# Editing a nanobody against TsaE

A helical glutamate sits among the nonpolar side chains of this site on TsaE, a tRNA threonylcarbamoyladenosine biosynthesis protein from Ignavibacteria. All structures and outcomes here were computed, not measured, by predicting each complex and comparing its interface with that of the parent, the best design so far.

Target: MKIPEFEIFSNCEAETKEAAAKLSEEIEEGDIFALTGDLGAGKTTFIKAVVKSIGIDDSNSPSFALVNVYRGRKKIYHFDFYRINKVEELYDIGFDEYLSDESSVKFIEWAELFPEILPGQYYQIKFEYVNNSKRKITLKHVQN

Starting nanobody: EVQLVESGGGLVQAGGSLRLSCVASGINFGNAALAWYRQPPGNERDWVATILEDRKRYADSVKGRFTVSRDNAKNTLYLQMNSLEPEDTATYYCWDFDNVIWGQGTLVTVSS

Numbering is sequential along each chain, and all edits are in the binder.

## Step 1: p.Leu52Phe/p.Phe97Ile/p.Asp98His/p.Val100Trp

In CDR2, Leu52 touched target Leu113. In CDR3, Phe97 lay against target Ala111, Glu112, Pro115, Leu118 and Gln124, Asp98 hydrogen-bonded to target Thr36, and Val100 met target Gln124, Lys140 and Val142.

The variant ranked worse. His98 bonded to target Glu112, Phe52 reached target Trp110 and Trp100 reached target Tyr122, but Ile97 covered less surface. No single edit can be blamed.

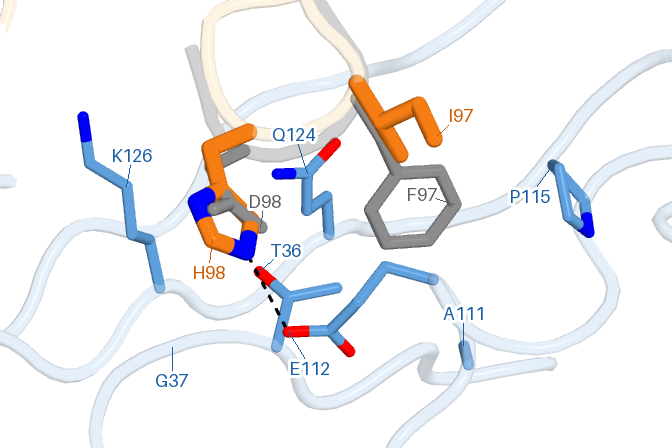
Edits p.Phe97Ile/p.Asp98His (old side chains gray, new orange) near target Thr36, Glu112 and Gln124 (blue). Here and below, any dashes link polar atoms that lie close in one sampled model; the text follows the consensus of the predictions, so the two can differ.

## Step 2: p.Arg55Ile

Arg55 in CDR2 hydrogen-bonded to the target backbone at Ile84 and Asn85 and rested on target Leu113.

Predicted affinity was lower. Isoleucine only grazed Leu113, and its side chain cannot donate hydrogen bonds, which probably explains the loss.

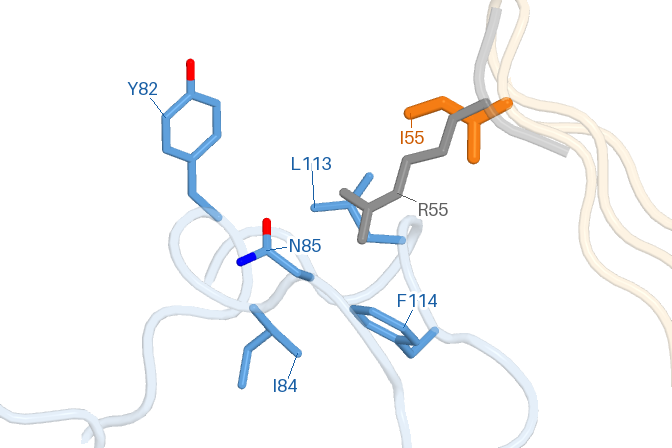
Edit p.Arg55Ile near target Ile84, Asn85 and Leu113.

## Step 3: p.Arg55Val/p.Arg57Trp

Arg55 was replaced along with its CDR2 neighbor Arg57, which formed a salt bridge with target Glu116, bonded to the backbone of target Leu113 and leaned on target Phe114.

This design scored far below the parent. It could not be placed reliably, so its contacts are unknown. Removing both arginines plausibly stripped CDR2 of its polar anchors.

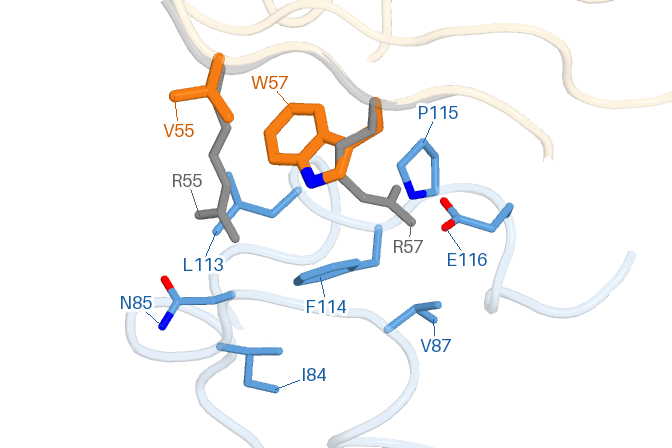
Edits p.Arg55Val/p.Arg57Trp, laid onto the parent's pose, near target Asn85, Phe114 and Glu116.

## Step 4: p.Thr50Ser/p.Arg57Leu

Thr50 in CDR2 touched target Pro115, beside the salt bridge made by binder Arg57.

The pair was predicted to be strongly deleterious, and no dependable binding geometry emerged. Binder Arg55 was intact this time, casting suspicion on the loss of Arg57, although the serine may have contributed.

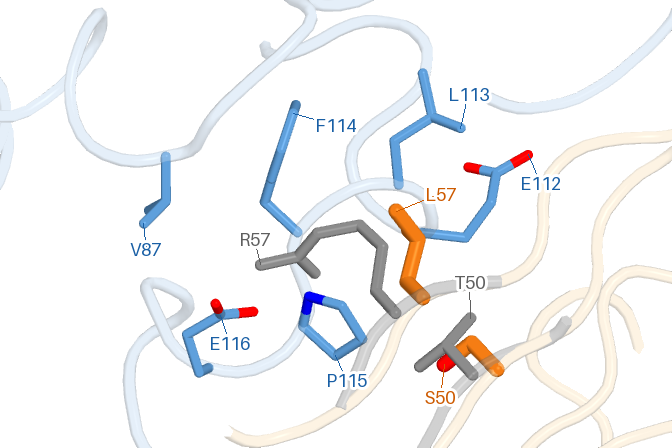
Edits p.Thr50Ser/p.Arg57Leu near target Pro115 and Glu116.

## Step 5: p.Leu52Val

Binder Leu52 had only one partner, target Leu113.

The variant was predicted to bind more tightly and became the parent. Val52 touched target Trp110, Glu112 and Leu113, while binder Trp47, Glu53 and Arg55 gained contacts. The shorter side chain may have let the loop settle closer.

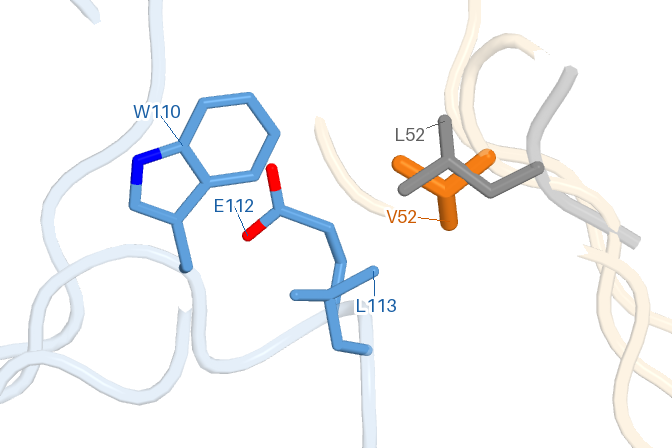
Edit p.Leu52Val near target Trp110, Glu112 and Leu113.

## Step 6: p.Phe97Ile

In this parent, Phe97 lay on target Glu112 and made a backbone hydrogen bond to target Gln124.

The edit was predicted to be about neutral and was not kept. Isoleucine preserved both contacts and added target Pro115, suggesting that the ring was dispensable here.

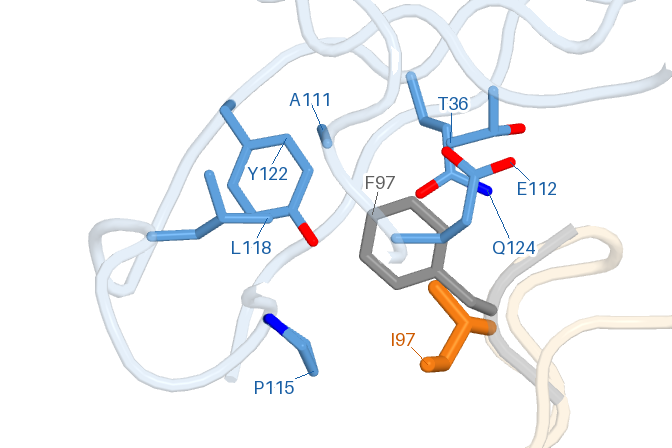
Edit p.Phe97Ile near target Glu112, Pro115 and Gln124.

## Step 7: p.Asp98Tyr/p.Asn99Asp

Asp98 bonded to target Thr36 but sat near the like charge of target Glu112. Its neighbor Asn99 hydrogen-bonded to target Lys126.

The design ranked better, and both edits were carried forward. Tyr98 lay against Thr36 and hydrogen-bonded to Glu112, while Asp99 formed a salt bridge with Lys126. In effect, a negative charge moved from beside an acid to beside a base. That probably helped, though neither edit was tested alone.

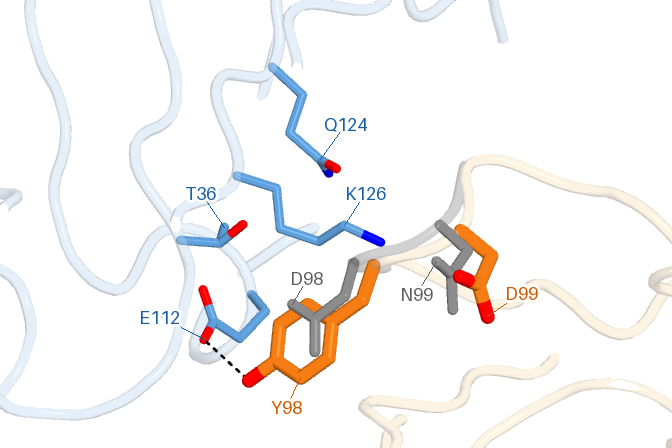
Edits p.Asp98Tyr/p.Asn99Asp near target Thr36, Glu112 and Lys126.

## Step 8: p.Phe97Met

Phe97 now contacted target Thr36, Ala111, Glu112, Leu118 and Gln124.

Methionine scored below the parent. It kept the backbone bond but packed against only Ala111 and Glu112, so the flexible chain perhaps filled the space less well.

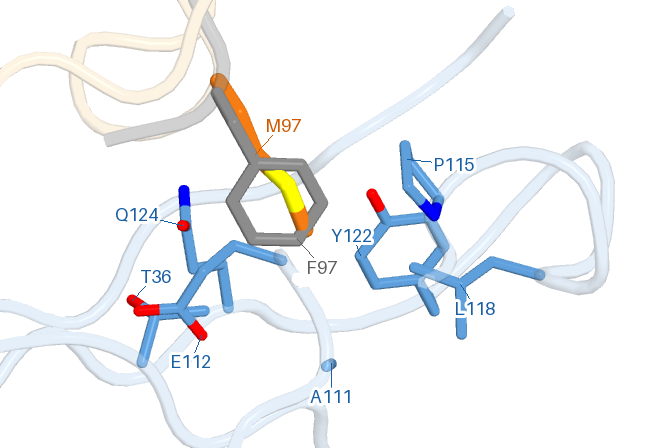
Edit p.Phe97Met near target Ala111, Glu112 and Leu118.

## Step 9: p.Arg55Ile/p.Arg57Phe

Arg55 bonded to the backbone of target Ile84, and Arg57 still engaged target Leu113, Phe114 and Glu116.

Predicted affinity was much lower, and the binder's placement became uncertain. These nonpolar side chains presumably could not replace the arginines' charge and hydrogen bonds.

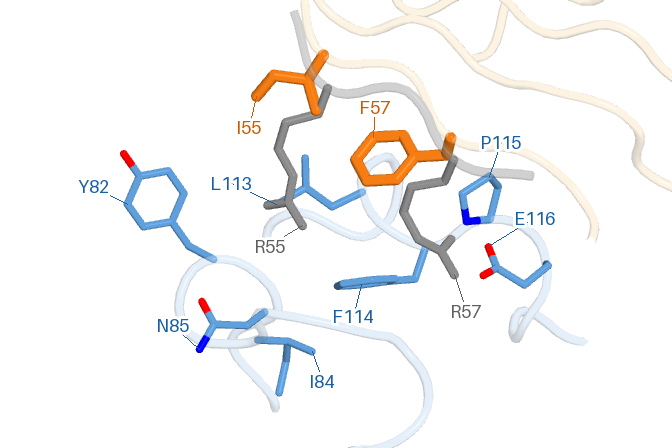
Edits p.Arg55Ile/p.Arg57Phe near target Ile84, Leu113 and Glu116.

## Step 10: p.Phe97Leu

The parent's Phe97 still spanned five target residues, including Thr36 and Leu118.

Leucine ranked far worse. It touched target Glu112 and Pro115 and kept the backbone bond to target Gln124. Isoleucine had made the same contacts without penalty in an earlier parent, so contacts alone do not explain the drop.

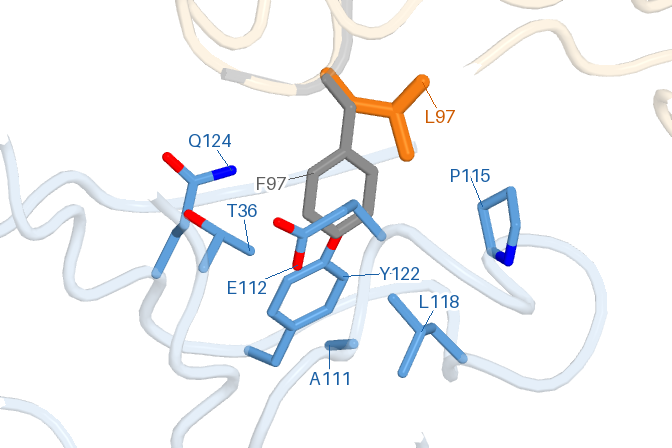
Edit p.Phe97Leu near target Glu112, Pro115 and Leu118.

## Step 11: p.Tyr98Leu/p.Asp99Thr

Tyr98 hydrogen-bonded to target Glu112, and Asp99 paired with target Lys126.

The variant was predicted to bind much more weakly. Leu98 touched only target Thr36, and Thr99 merely brushed target Lys140. Losing both polar pairings, along with two backbone bonds, is the likely cause.

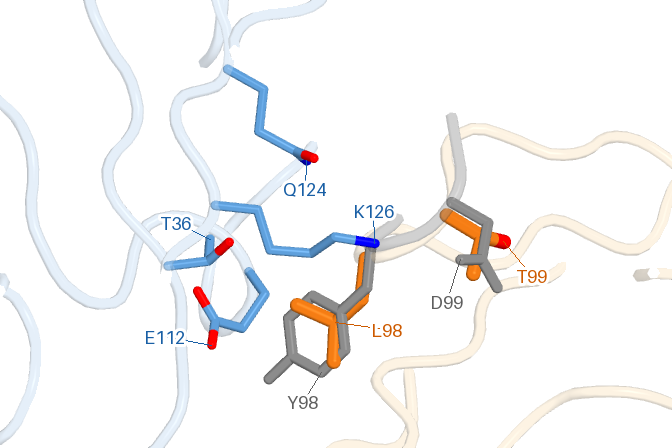
Edits p.Tyr98Leu/p.Asp99Thr near target Thr36, Glu112 and Lys126.

## Step 12: p.Thr50Tyr

The binder's small Thr50 sat against target Pro115.

Tyrosine scored far below it. The new residue bonded to the backbone of target Glu112, but binder Ala33 and Val52 lost touch with that glutamate. The bulky ring may have wedged its neighbors away, costing more than one bond could repay.

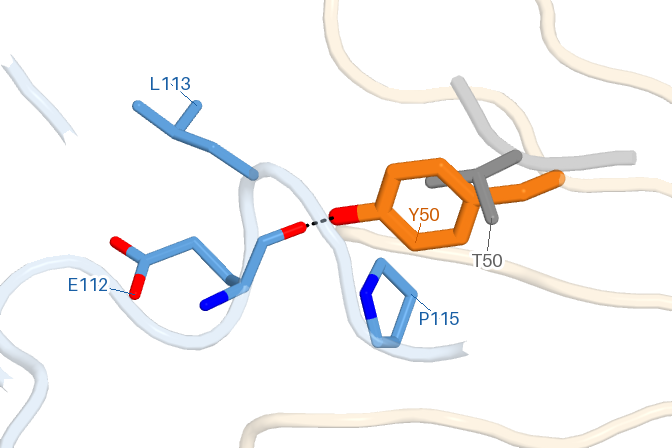
Edit p.Thr50Tyr near target Glu112 and Pro115.

## Step 13: p.Val52Lys

Val52 nestled against target Glu112 and Leu113.

The edit was predicted to be deleterious. Lysine made no salt bridge with Glu112 and scarcely reached Leu113, so this position seems to reward compact packing over opposite charge.

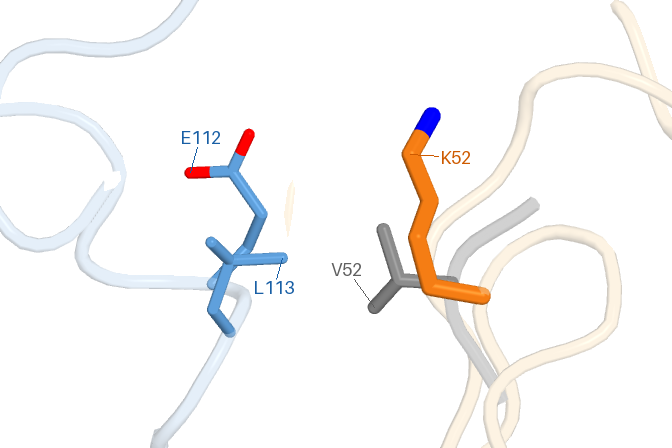
Edit p.Val52Lys near target Glu112 and Leu113.

## Step 14: p.Ala32Gly/p.Glu53Arg/p.Lys56Ile/p.Phe97Ile

Ala32 in CDR1 and Glu53 and Lys56 in CDR2 had no lasting target contacts, whereas Phe97 covered its patch around target Glu112.

The combination scored above the parent and replaced it. Arg53 formed a salt bridge with target Asp38, Ile97 touched target Glu112 and Pro115, and Gly32 and Ile56 found no steady partners. The charge reversal is a plausible source of the gain, but it was never isolated.

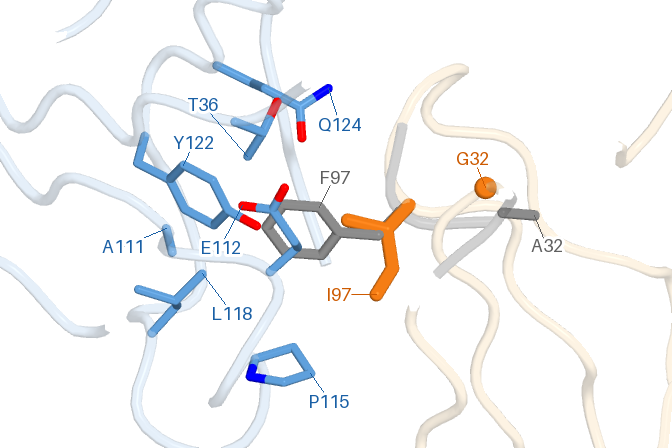
Edits p.Ala32Gly/p.Phe97Ile, with target Glu112, Pro115 and Gln124.

## Step 15: p.Arg57Tyr

Arg57, still engaging target Leu113, Phe114 and Glu116, was now edited alone.

The design ranked far worse and had no reliable docked position. This supports the inference that losing Arg57 also hurt the earlier paired edits.

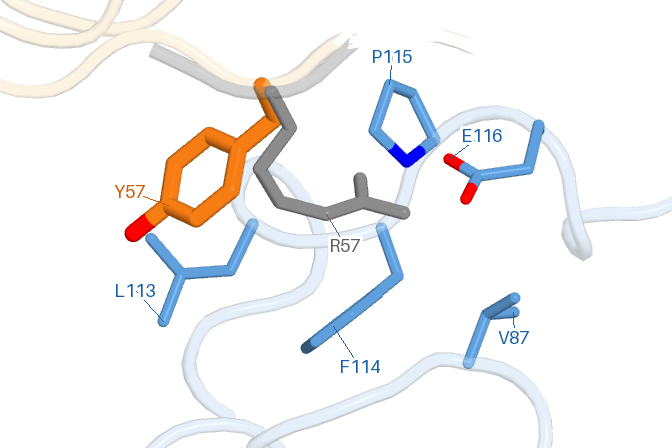
Edit p.Arg57Tyr, laid onto the parent's pose, near target Leu113, Phe114 and Glu116.

## Step 16: p.Val52Ile/p.Arg55Lys/p.Asp99Tyr/p.Val100Ala

Val52 touched target Glu112 and Leu113, while Arg55 by now only skimmed the latter. Asp99 paired with target Lys126, and Val100 lay on target Lys140 and Val142.

Predicted affinity was far lower. Ile52 kept valine's contacts, but Lys55 had none, and Tyr99 and Ala100 made only glancing ones. The salt bridges from binder positions 53 and 99 both vanished, which probably mattered, though the four edits cannot be separated.

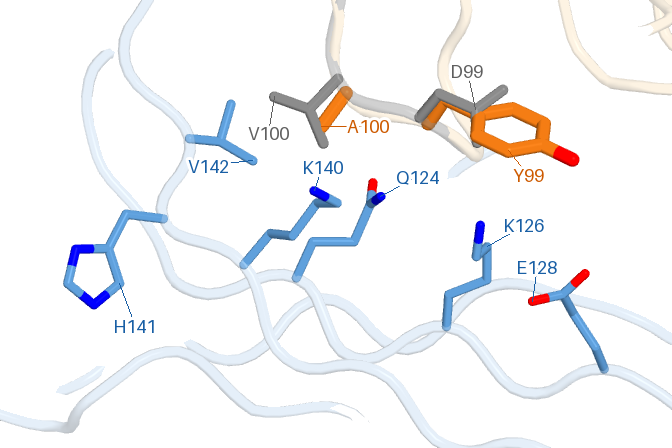
Edits p.Asp99Tyr/p.Val100Ala near target Lys126, Lys140 and Val142.

## What this target wants from a binder

The best design came from step 14 and ranked far better than the start, with a confidently predicted interface. It carried p.Ala32Gly/p.Leu52Val/p.Glu53Arg/p.Lys56Ile/p.Phe97Ile/p.Asp98Tyr/p.Asn99Asp.

Final nanobody: EVQLVESGGGLVQAGGSLRLSCVASGINFGNGALAWYRQPPGNERDWVATIVRDRIRYADSVKGRFTVSRDNAKNTLYLQMNSLEPEDTATYYCWDIYDVIWGQGTLVTVSS

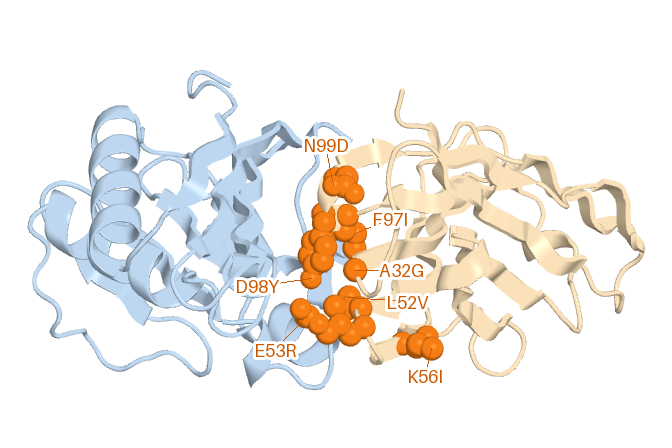
The final complex, with the target pale blue, the binder pale orange and side chains that differ from the start as orange spheres.

The predictions favored matched charges: most clearly binder Arg57 against target Glu116 and, within combined edits, Asp99 against target Lys126 and Arg53 against target Asp38. Around target Glu112 and Pro115 they favored a binder with small Thr50, compact Val52, hydrogen-bonding Tyr98, and isoleucine or phenylalanine at 97. Binder Val100 covered target Lys140 and Val142, though it was never tested alone.

They argued against nonpolar or aromatic replacements for binder Arg57, isoleucine at 55, a bulky ring at 50, lysine at 52, leucine or methionine at 97, and probably an acid at 98 beside target Glu112.